Shaping a minibinder for a Maritalea MmcQ/YjbR protein

A tryptophan on one strand of the target, an MmcQ/YjbR family DNA-binding protein from Maritalea, offers a broad aromatic ring for a partner to rest against. The starting design, a helical minibinder of 85 residues, gathers several side chains around it.

Target sequence: MLSREEFEAYCFALPHTTHVVQWGNASVFKIGGKIFAIYSRWDTEDKDIISFKASDDSFRILPEQTGIAPAKYLARAKWVQVNEDAGWSAEDFHAYIENAYKIVFAKLPKKVKDTL

Starting binder sequence: GKELEREIERAMDRFIEDEFDKEISKEEIEKRALKMFKKVYKKHPSEGAYKEIKKAAKKFVKKVFDSSNYYVNSFISRLEKALNQ

The predicted pose of the binder on its target:
């Protein structure tokens, strides 16, 4: 499981990201004004979770793994959440967070993309 | 009852889904949350609904906005005022 500091360091290193702490202490990262990744404790099990925008395939497949579920509040938008029980490496988190960034970036209006 | 609890839960989930990705202040989110709870109350106004909505709102605020007792009590006080209008 990434720490909050490791999560933030990785997300800050992606191009043109912005950051807010919102919704009770969630660490929220955005590209072009749209969220792509969140570090929070929204799970009822009182565990740290990392939530991210998933591809259609990942949203269907990933929740079959232990420690991975459709993201609370964001399932309709095809987000997943991952806790420590998934046993993911830092590289696993980085790959899926980067993919979330790319998915959200690709869907930004052209006007917004041109300003980044 | 259980139907009211489900309606409150559905309203809270829809609220978060609608507001989460918006560029608005915490104060504006709070105002919109109060309006959401008031709408649910007005559909089924009763002493039971009043109590259930306050209970749900307390959990909501602790989890989503802020867990401090001062903040929670302030929000609930604002909610009580809104529900009595």

Nothing here is measured: all structures and outcomes are computed predictions. Each round makes changes to the template, the best binder so far. Target residues, such as that tryptophan, target Trp23, are always labelled as such; all others belong to the binder.

Round 1. Computed against the template, Lys22Gln/Glu23Asp is negative for binding. In the loop after helix 1, Glu23 forms a salt bridge with target Lys30, which Lys22 only grazes. Aspartate keeps the charge but is one carbon shorter, so it may fall short of the lysine. The variant has no reliable placement on the target, and either change could be responsible.

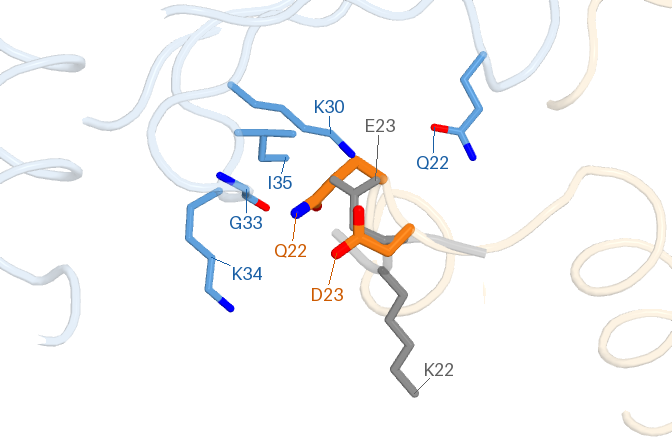
Lys22Gln/Glu23Asp is overlaid on the template's pose near target Gln22, Lys30 and Lys34, with old side chains gray, new ones orange and target residues blue. Only one of the repeated predictions is pictured each time, with dashes for its possible hydrogen bonds; the text follows the consensus of the predictions, so the two can differ.

Round 2. If Asp13Glu/Glu23His goes ahead, the template is expected to remain the better binder. Asp13, in helix 1, makes only glancing contact with target Tyr73, while histidine at 23 removes the negative charge facing target Lys30. The new contacts are uncertain, but both paired changes at Glu23 are consistent with a useful salt bridge.

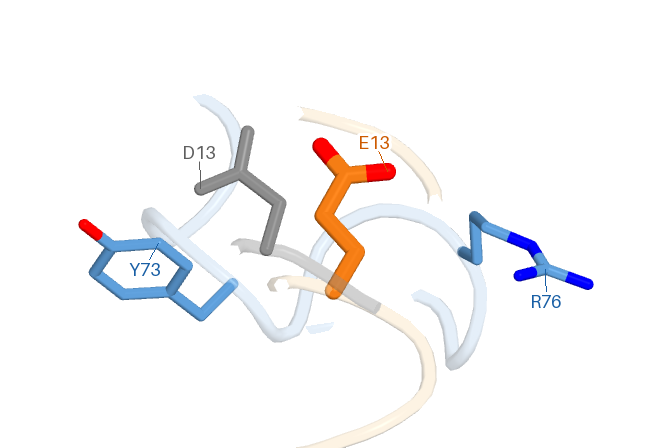
Asp13Glu is shown with target Tyr73 and Arg76.

Round 3. The Ile16Asn variant is set against the template, and its predicted binding is inferior. Ile16 extends from helix 1 to lie against target Tyr73; with asparagine, no clear binding arrangement emerges. A polar amide is costly to take out of water, which suggests that this spot needs a nonpolar side chain.

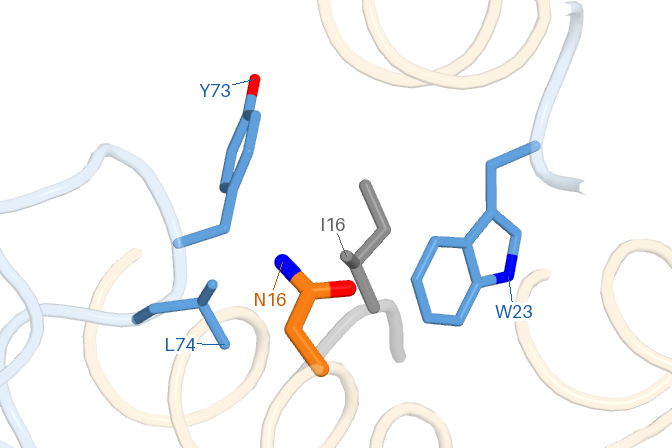
Ile16Asn is shown with target Trp23, Tyr73 and Leu74.

Round 4. Against the template, Phe15Leu/Asp21Thr loses on predicted affinity. Phe15, in helix 1, rests on target Trp23, while loop residue Asp21 pairs with target Lys34 and hydrogen-bonds to the backbone of target Ile35. The variant, whose placement is uncertain, gives up a ring and a charge together, so their costs cannot be separated.

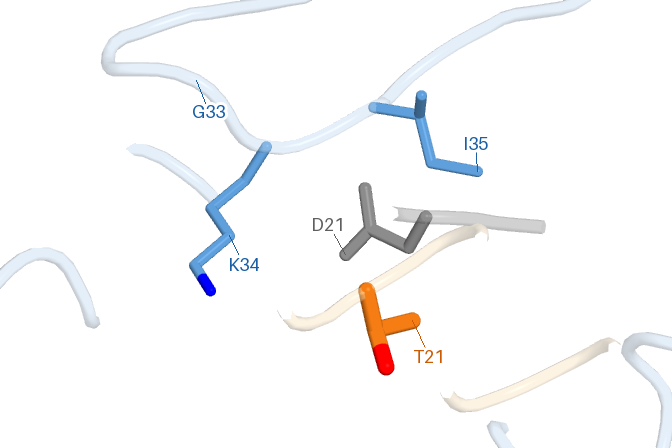
Asp21Thr is shown with target Gly33, Lys34 and Ile35.

Round 5. Ile16Val/Phe65Pro is computed to weaken binding relative to the template. Valine trims the side chain touching target Tyr73. Phe65, in helix 3, contacts target Trp23 and shares a backbone hydrogen bond with target Gly24. Proline has neither an aromatic ring nor a backbone NH and can distort a helix, making it a plausible but unproven cause. No dependable complex is available to check this.

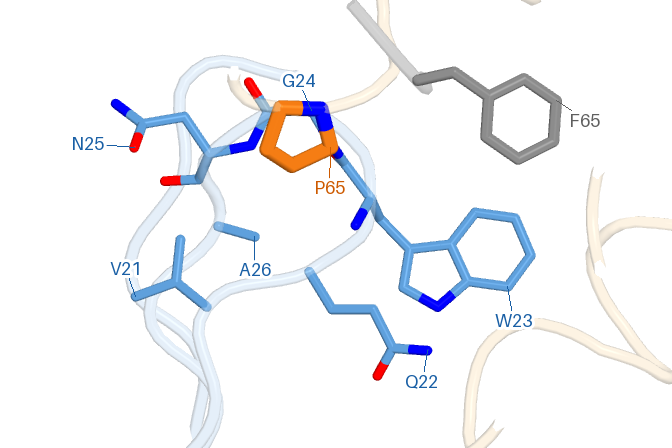
Phe65Pro is overlaid on the template's pose near target Gln22, Trp23 and Gly24.

Round 6. If Lys63His goes ahead, the template is predicted to be outperformed. Lys63, in helix 3, touches target Trp42 but holds a positive charge close to target Lys72. The mostly neutral histidine nestles against target Trp42, Thr44 and Lys72, probably relieving that repulsion. Elsewhere, Met12 gains target Tyr73 and Ile16 gains target Trp23 and Leu74, while Glu17 loses its packing with target Arg76, as Phe20 does with target Trp23 and Trp42. This variant becomes the template.

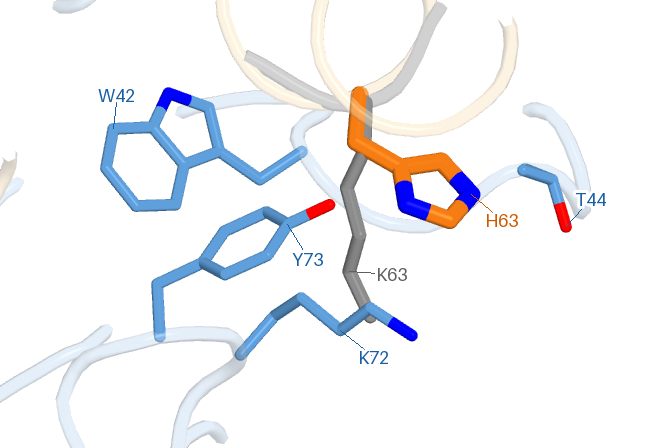
Lys63His is shown with target Trp42, Thr44 and Lys72, the old binder overlaid on the new pose.

Round 7. The Phe15Tyr/Phe20Leu variant is compared with the new template, and its modelled binding is far inferior. Phe15 now has no consistent target contact, whereas loop residue Phe20 sits among target Ile35, Ile38, Leu74 and Trp79. The variant finds no convincing fit. Leucine may underfill this hydrophobic pocket, though the hydroxyl added at 15 could also contribute.

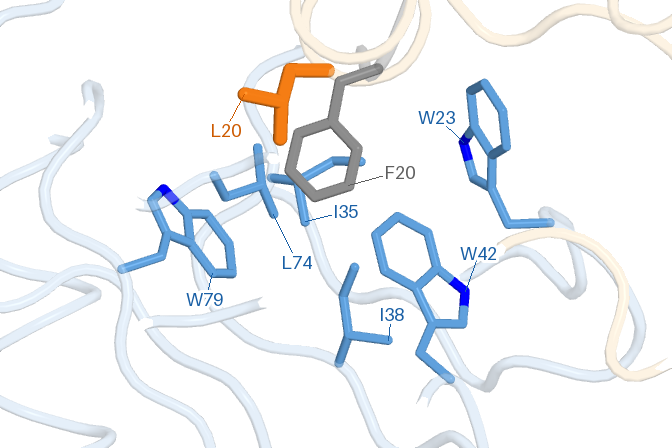
Phe20Leu is overlaid on the template's pose among target Ile35, Ile38, Leu74 and Trp79.

Round 8. Against the template, Phe20Ile/Val64Trp loses heavily on predicted affinity. Isoleucine replaces the flat ring in the pocket with a shorter, branched group. In helix 3, tryptophan adds much bulk where Val64 fits against target Trp23 and Tyr73. A cavity, crowding or both could explain why the variant cannot be placed with confidence.

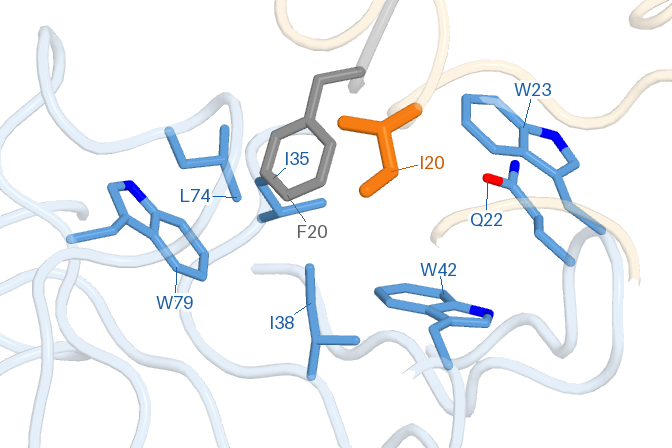
Phe20Ile is shown with target Trp23, Ile35, Ile38, Leu74 and Trp79.

Round 9. Computed against the template, Lys59Asp is strongly negative for binding. Lys59, in helix 3, only brushes target Tyr73, yet reversing its charge leaves no trustworthy complex. The contacts do not explain so large an effect.

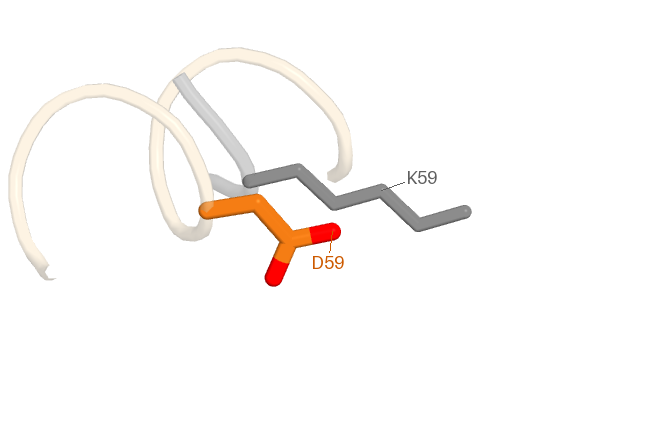
Lys59Asp is shown with no target residue close enough to draw.

Round 10. If Phe20Asp/Asp21Thr goes ahead, the template is expected to be much the better binder. Position 20 now brings a charge to the hydrophobic pocket, and position 21 loses the charge that pairs with target Lys34. The resulting geometry is unresolved, but both changes appear to mismatch their surroundings.

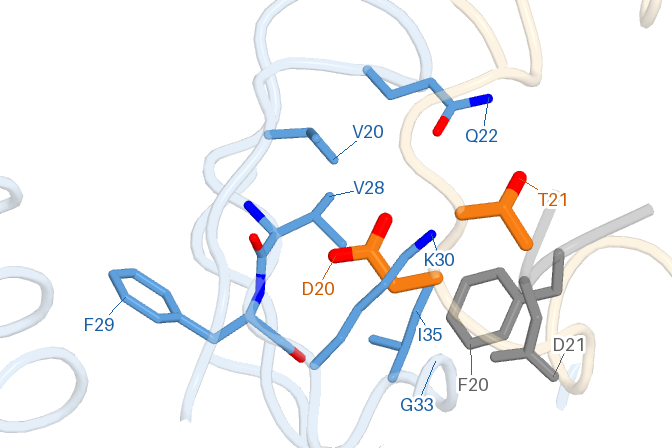
Phe20Asp/Asp21Thr is overlaid on the template's pose near target Gln22, Lys30, Gly33 and Ile35.

Round 11. The Glu19Asp/Ser74Lys variant is set against the template, and its predicted binding is much poorer. Glu19, in helix 1, lies along target Trp23; Ser74, in helix 4, makes no lasting target contact. The variant has no well-defined position on the target. The old contacts offer no clear reason, and an indirect effect of Lys74 remains possible.

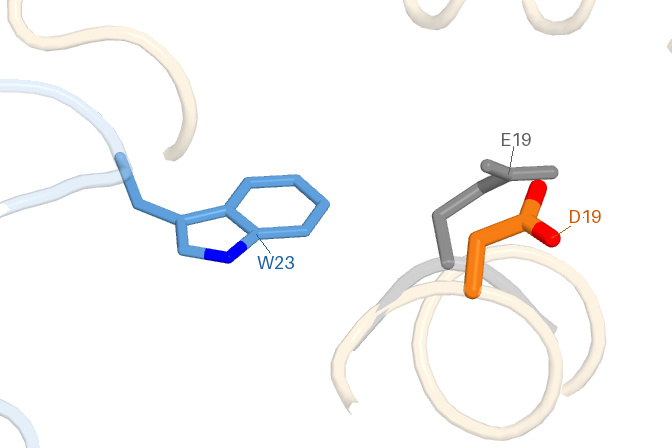
Glu19Asp is shown beside target Trp23.

Round 12. Against the template, Phe20His/Phe60Glu falls far behind on computed affinity. Histidine offers the pocket a smaller, more polar ring, and glutamate puts a charge where Phe60 of helix 3 meets target Tyr73. No credible complex results, plausibly because two nonpolar contacts are disturbed at once.

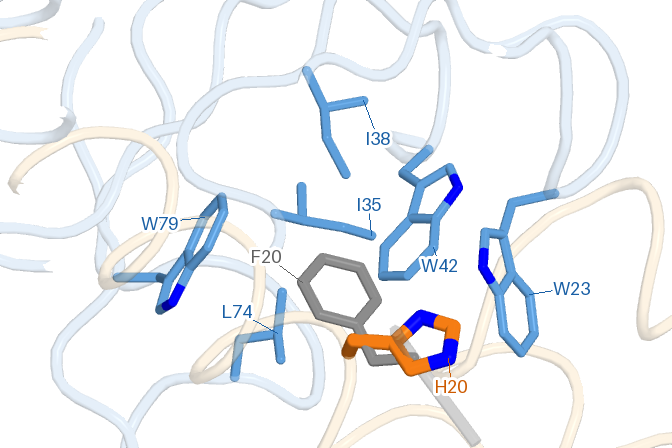
Phe20His is overlaid on the template's pose among target Ile35, Ile38, Leu74 and Trp79.

Round 13. Lys22Gln/Ile29Trp is computed to weaken binding sharply relative to the template. Lys22 hydrogen-bonds to target Gln22 through its backbone, which glutamine could also do. Ile29, in helix 2, leans on target Trp23, where a bulky indole may not fit. Crowding is the likelier explanation, although the changes are paired and the new contacts are unknown.

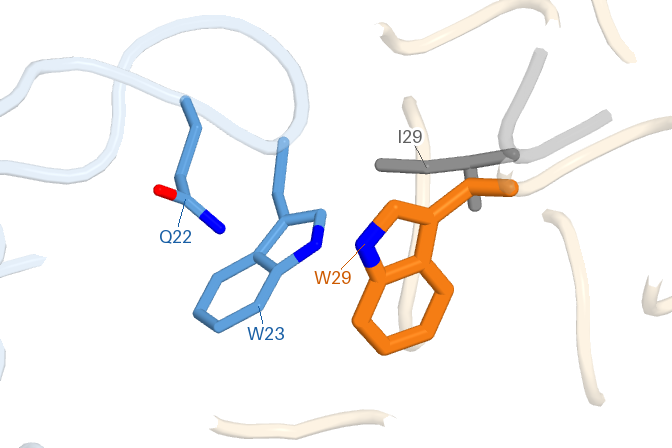
Ile29Trp is shown with target Gln22 and Trp23.

Round 14. If Lys59Asp/His63Asp goes ahead, the variant is expected to outperform the template. Like histidine, Asp63 touches target Trp42 and Lys72, but it adds a salt bridge to that lysine and a hydrogen bond to target Tyr73. These apparently outweigh the like charge of nearby target Asp43. Phe20 regains its packing with target Trp23 and Trp42, and Val64 its backbone bond to target Gly24. Asp59 still only skims target Tyr73, and its poor showing alone in round 9 points to Asp63 as the source of the gain. Both changes enter the template.

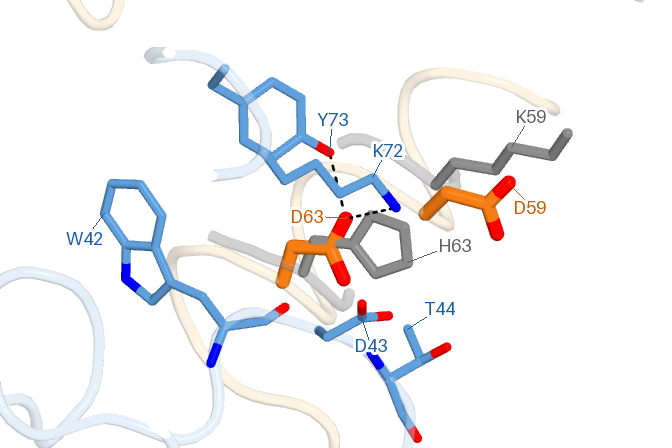
Lys59Asp/His63Asp is shown with target Trp42, Asp43, Lys72 and Tyr73.

Round 15. The Phe60Ile variant is set against this template, and its modelled binding is far inferior. Phe60 rests against target Tyr73, and with isoleucine the binder has no settled placement. Since this single change keeps the position hydrophobic, the ring's size or flat shape probably matters, either at the interface or in supporting helix 3.

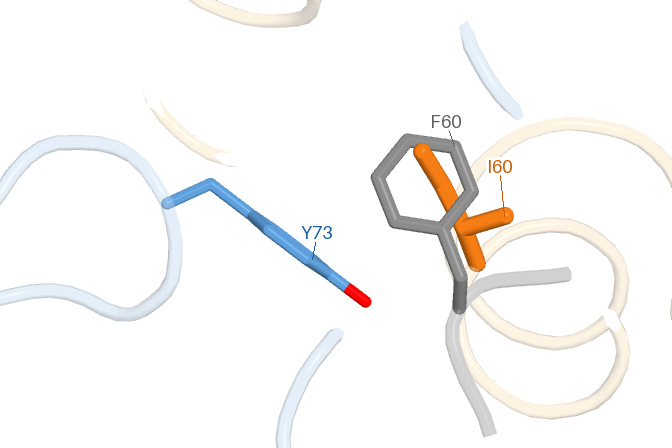
Phe60Ile is shown beside target Tyr73.

Round 16. Against the template, Glu17Gln/Glu19Ile loses on predicted affinity. Gln17 stays at the edge of the interface but lacks a negative charge to complement target Arg76. Ile19 touches target Trp23, as glutamate does. Met12 loses target Tyr73, and Ile16 loses target Trp42 and Leu74, suggesting that the pair leaves helix 1 less snugly seated.

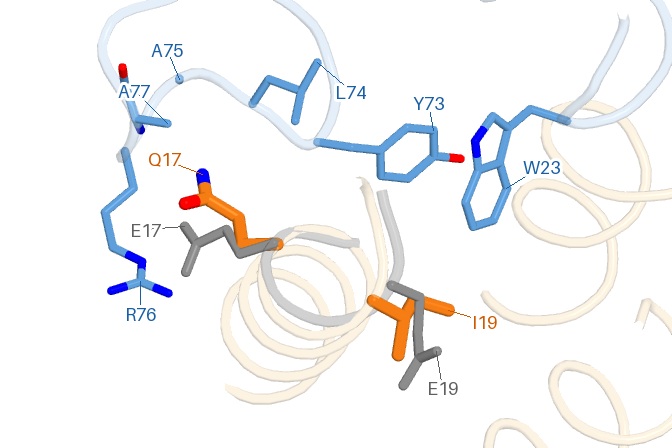
Glu17Gln/Glu19Ile is shown with target Trp23, Tyr73, Leu74 and Arg76.

Round 17. Computed against the template, Ile24Leu/Ile29Leu is positive for binding. Loop position 24 grazes target Gln22 before and after, while position 29 keeps target Trp23 and lets go of target Gln22. Asp63 also loses its packing against target Lys72. These contacts do not account for the gain, though moving the side-chain branch may ease the binder's own packing. Both leucines are carried forward.

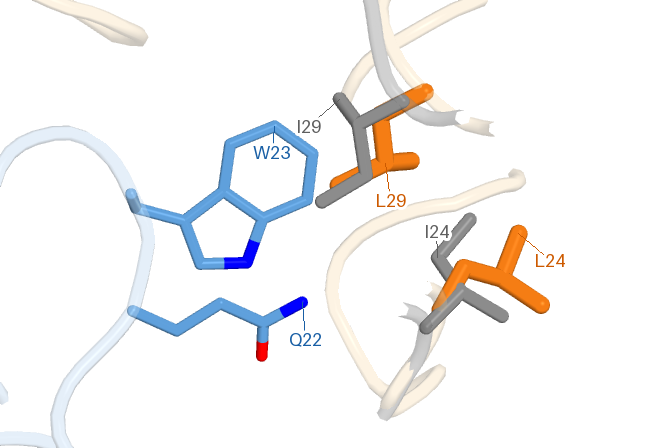
Ile24Leu/Ile29Leu is shown with target Gln22 and Trp23.

Round 18. If Arg14Glu/Glu19Asn goes ahead, the template is predicted to be surpassed. In helix 1, Arg14 faces the like charge of target Arg76, whereas Glu14 forms a salt bridge with it. Glu17 now bridges to the same arginine, although positive Arg10 also comes close. Asn19 preserves the contact with target Trp23. Better charge matching is a plausible reason, but neither change is tested alone. Both join the template.

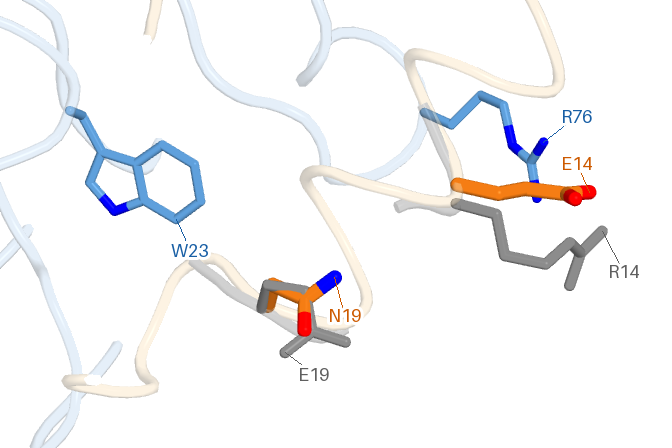
Arg14Glu/Glu19Asn is shown with target Trp23 and Arg76.

Round 19. The Ile16Val/Ala82Val variant is set against the template, and its predicted binding is about the same. Val16 keeps isoleucine's contacts with target Trp23, Trp42, Tyr73 and Leu74, and position 82, in helix 4, has no regular target contact in either form. A smaller nonpolar residue thus seems tolerated at 16, which adds to the suspicion of proline in round 5. The template stays unchanged.

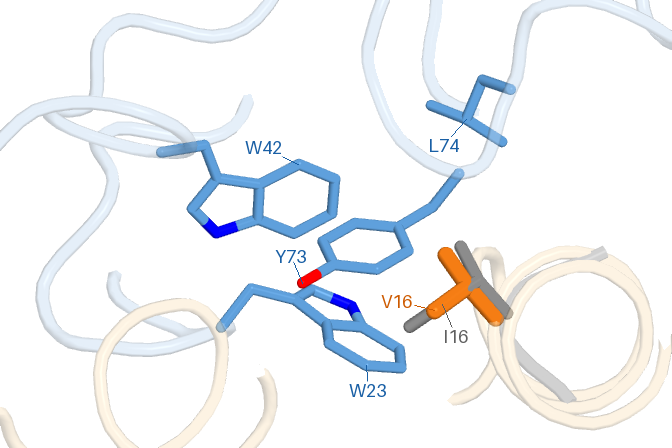
Ile16Val is shown with target Trp23, Trp42, Tyr73 and Leu74.

The best design overall is the one from round 18, carrying Arg14Glu/Glu19Asn/Ile24Leu/Ile29Leu/Lys59Asp/Lys63Asp relative to the start. Its predicted binding is far better than the starting design's, and its interface is modelled with confidence.

Final binder sequence: GKELEREIERAMDEFIEDNFDKELSKEELEKRALKMFKKVYKKHPSEGAYKEIKKAAKDFVKDVFDSSNYYVNSFISRLEKALNQ

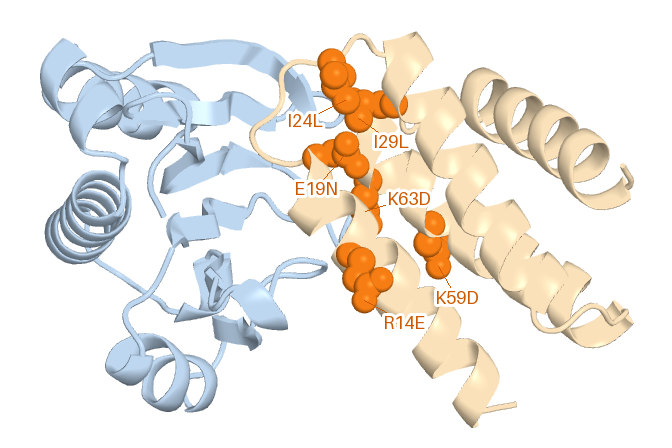
The whole final complex is shown with the target pale blue, the binder pale orange and side chains that differ from the start as orange spheres.

For this target, the predictions favor a closely fitted hydrophobic center. Phenylalanine at 20 fills the pocket lined by target Ile35, Ile38, Leu74 and Trp79; every replacement fares far worse, though always alongside a second change. Position 60 prefers phenylalanine against target Tyr73, and position 16 suits isoleucine or valine. Around target Trp23, moderate aliphatic side chains such as Leu29 and Val64 fit well, accompanied by Phe15 and Asn19.

At the rim, the predictions favor acids facing the target's positive charges: Asp63 for target Lys72 and, on less direct evidence, Glu14 and Glu17 for target Arg76, Asp21 for target Lys34 and Glu23 for target Lys30. They argue against positive residues at 63 and probably 14, a polar residue at 16, and losing the rings at 20 or 60. Paired changes also counsel caution with tryptophan at 29 or 64 and proline at 65.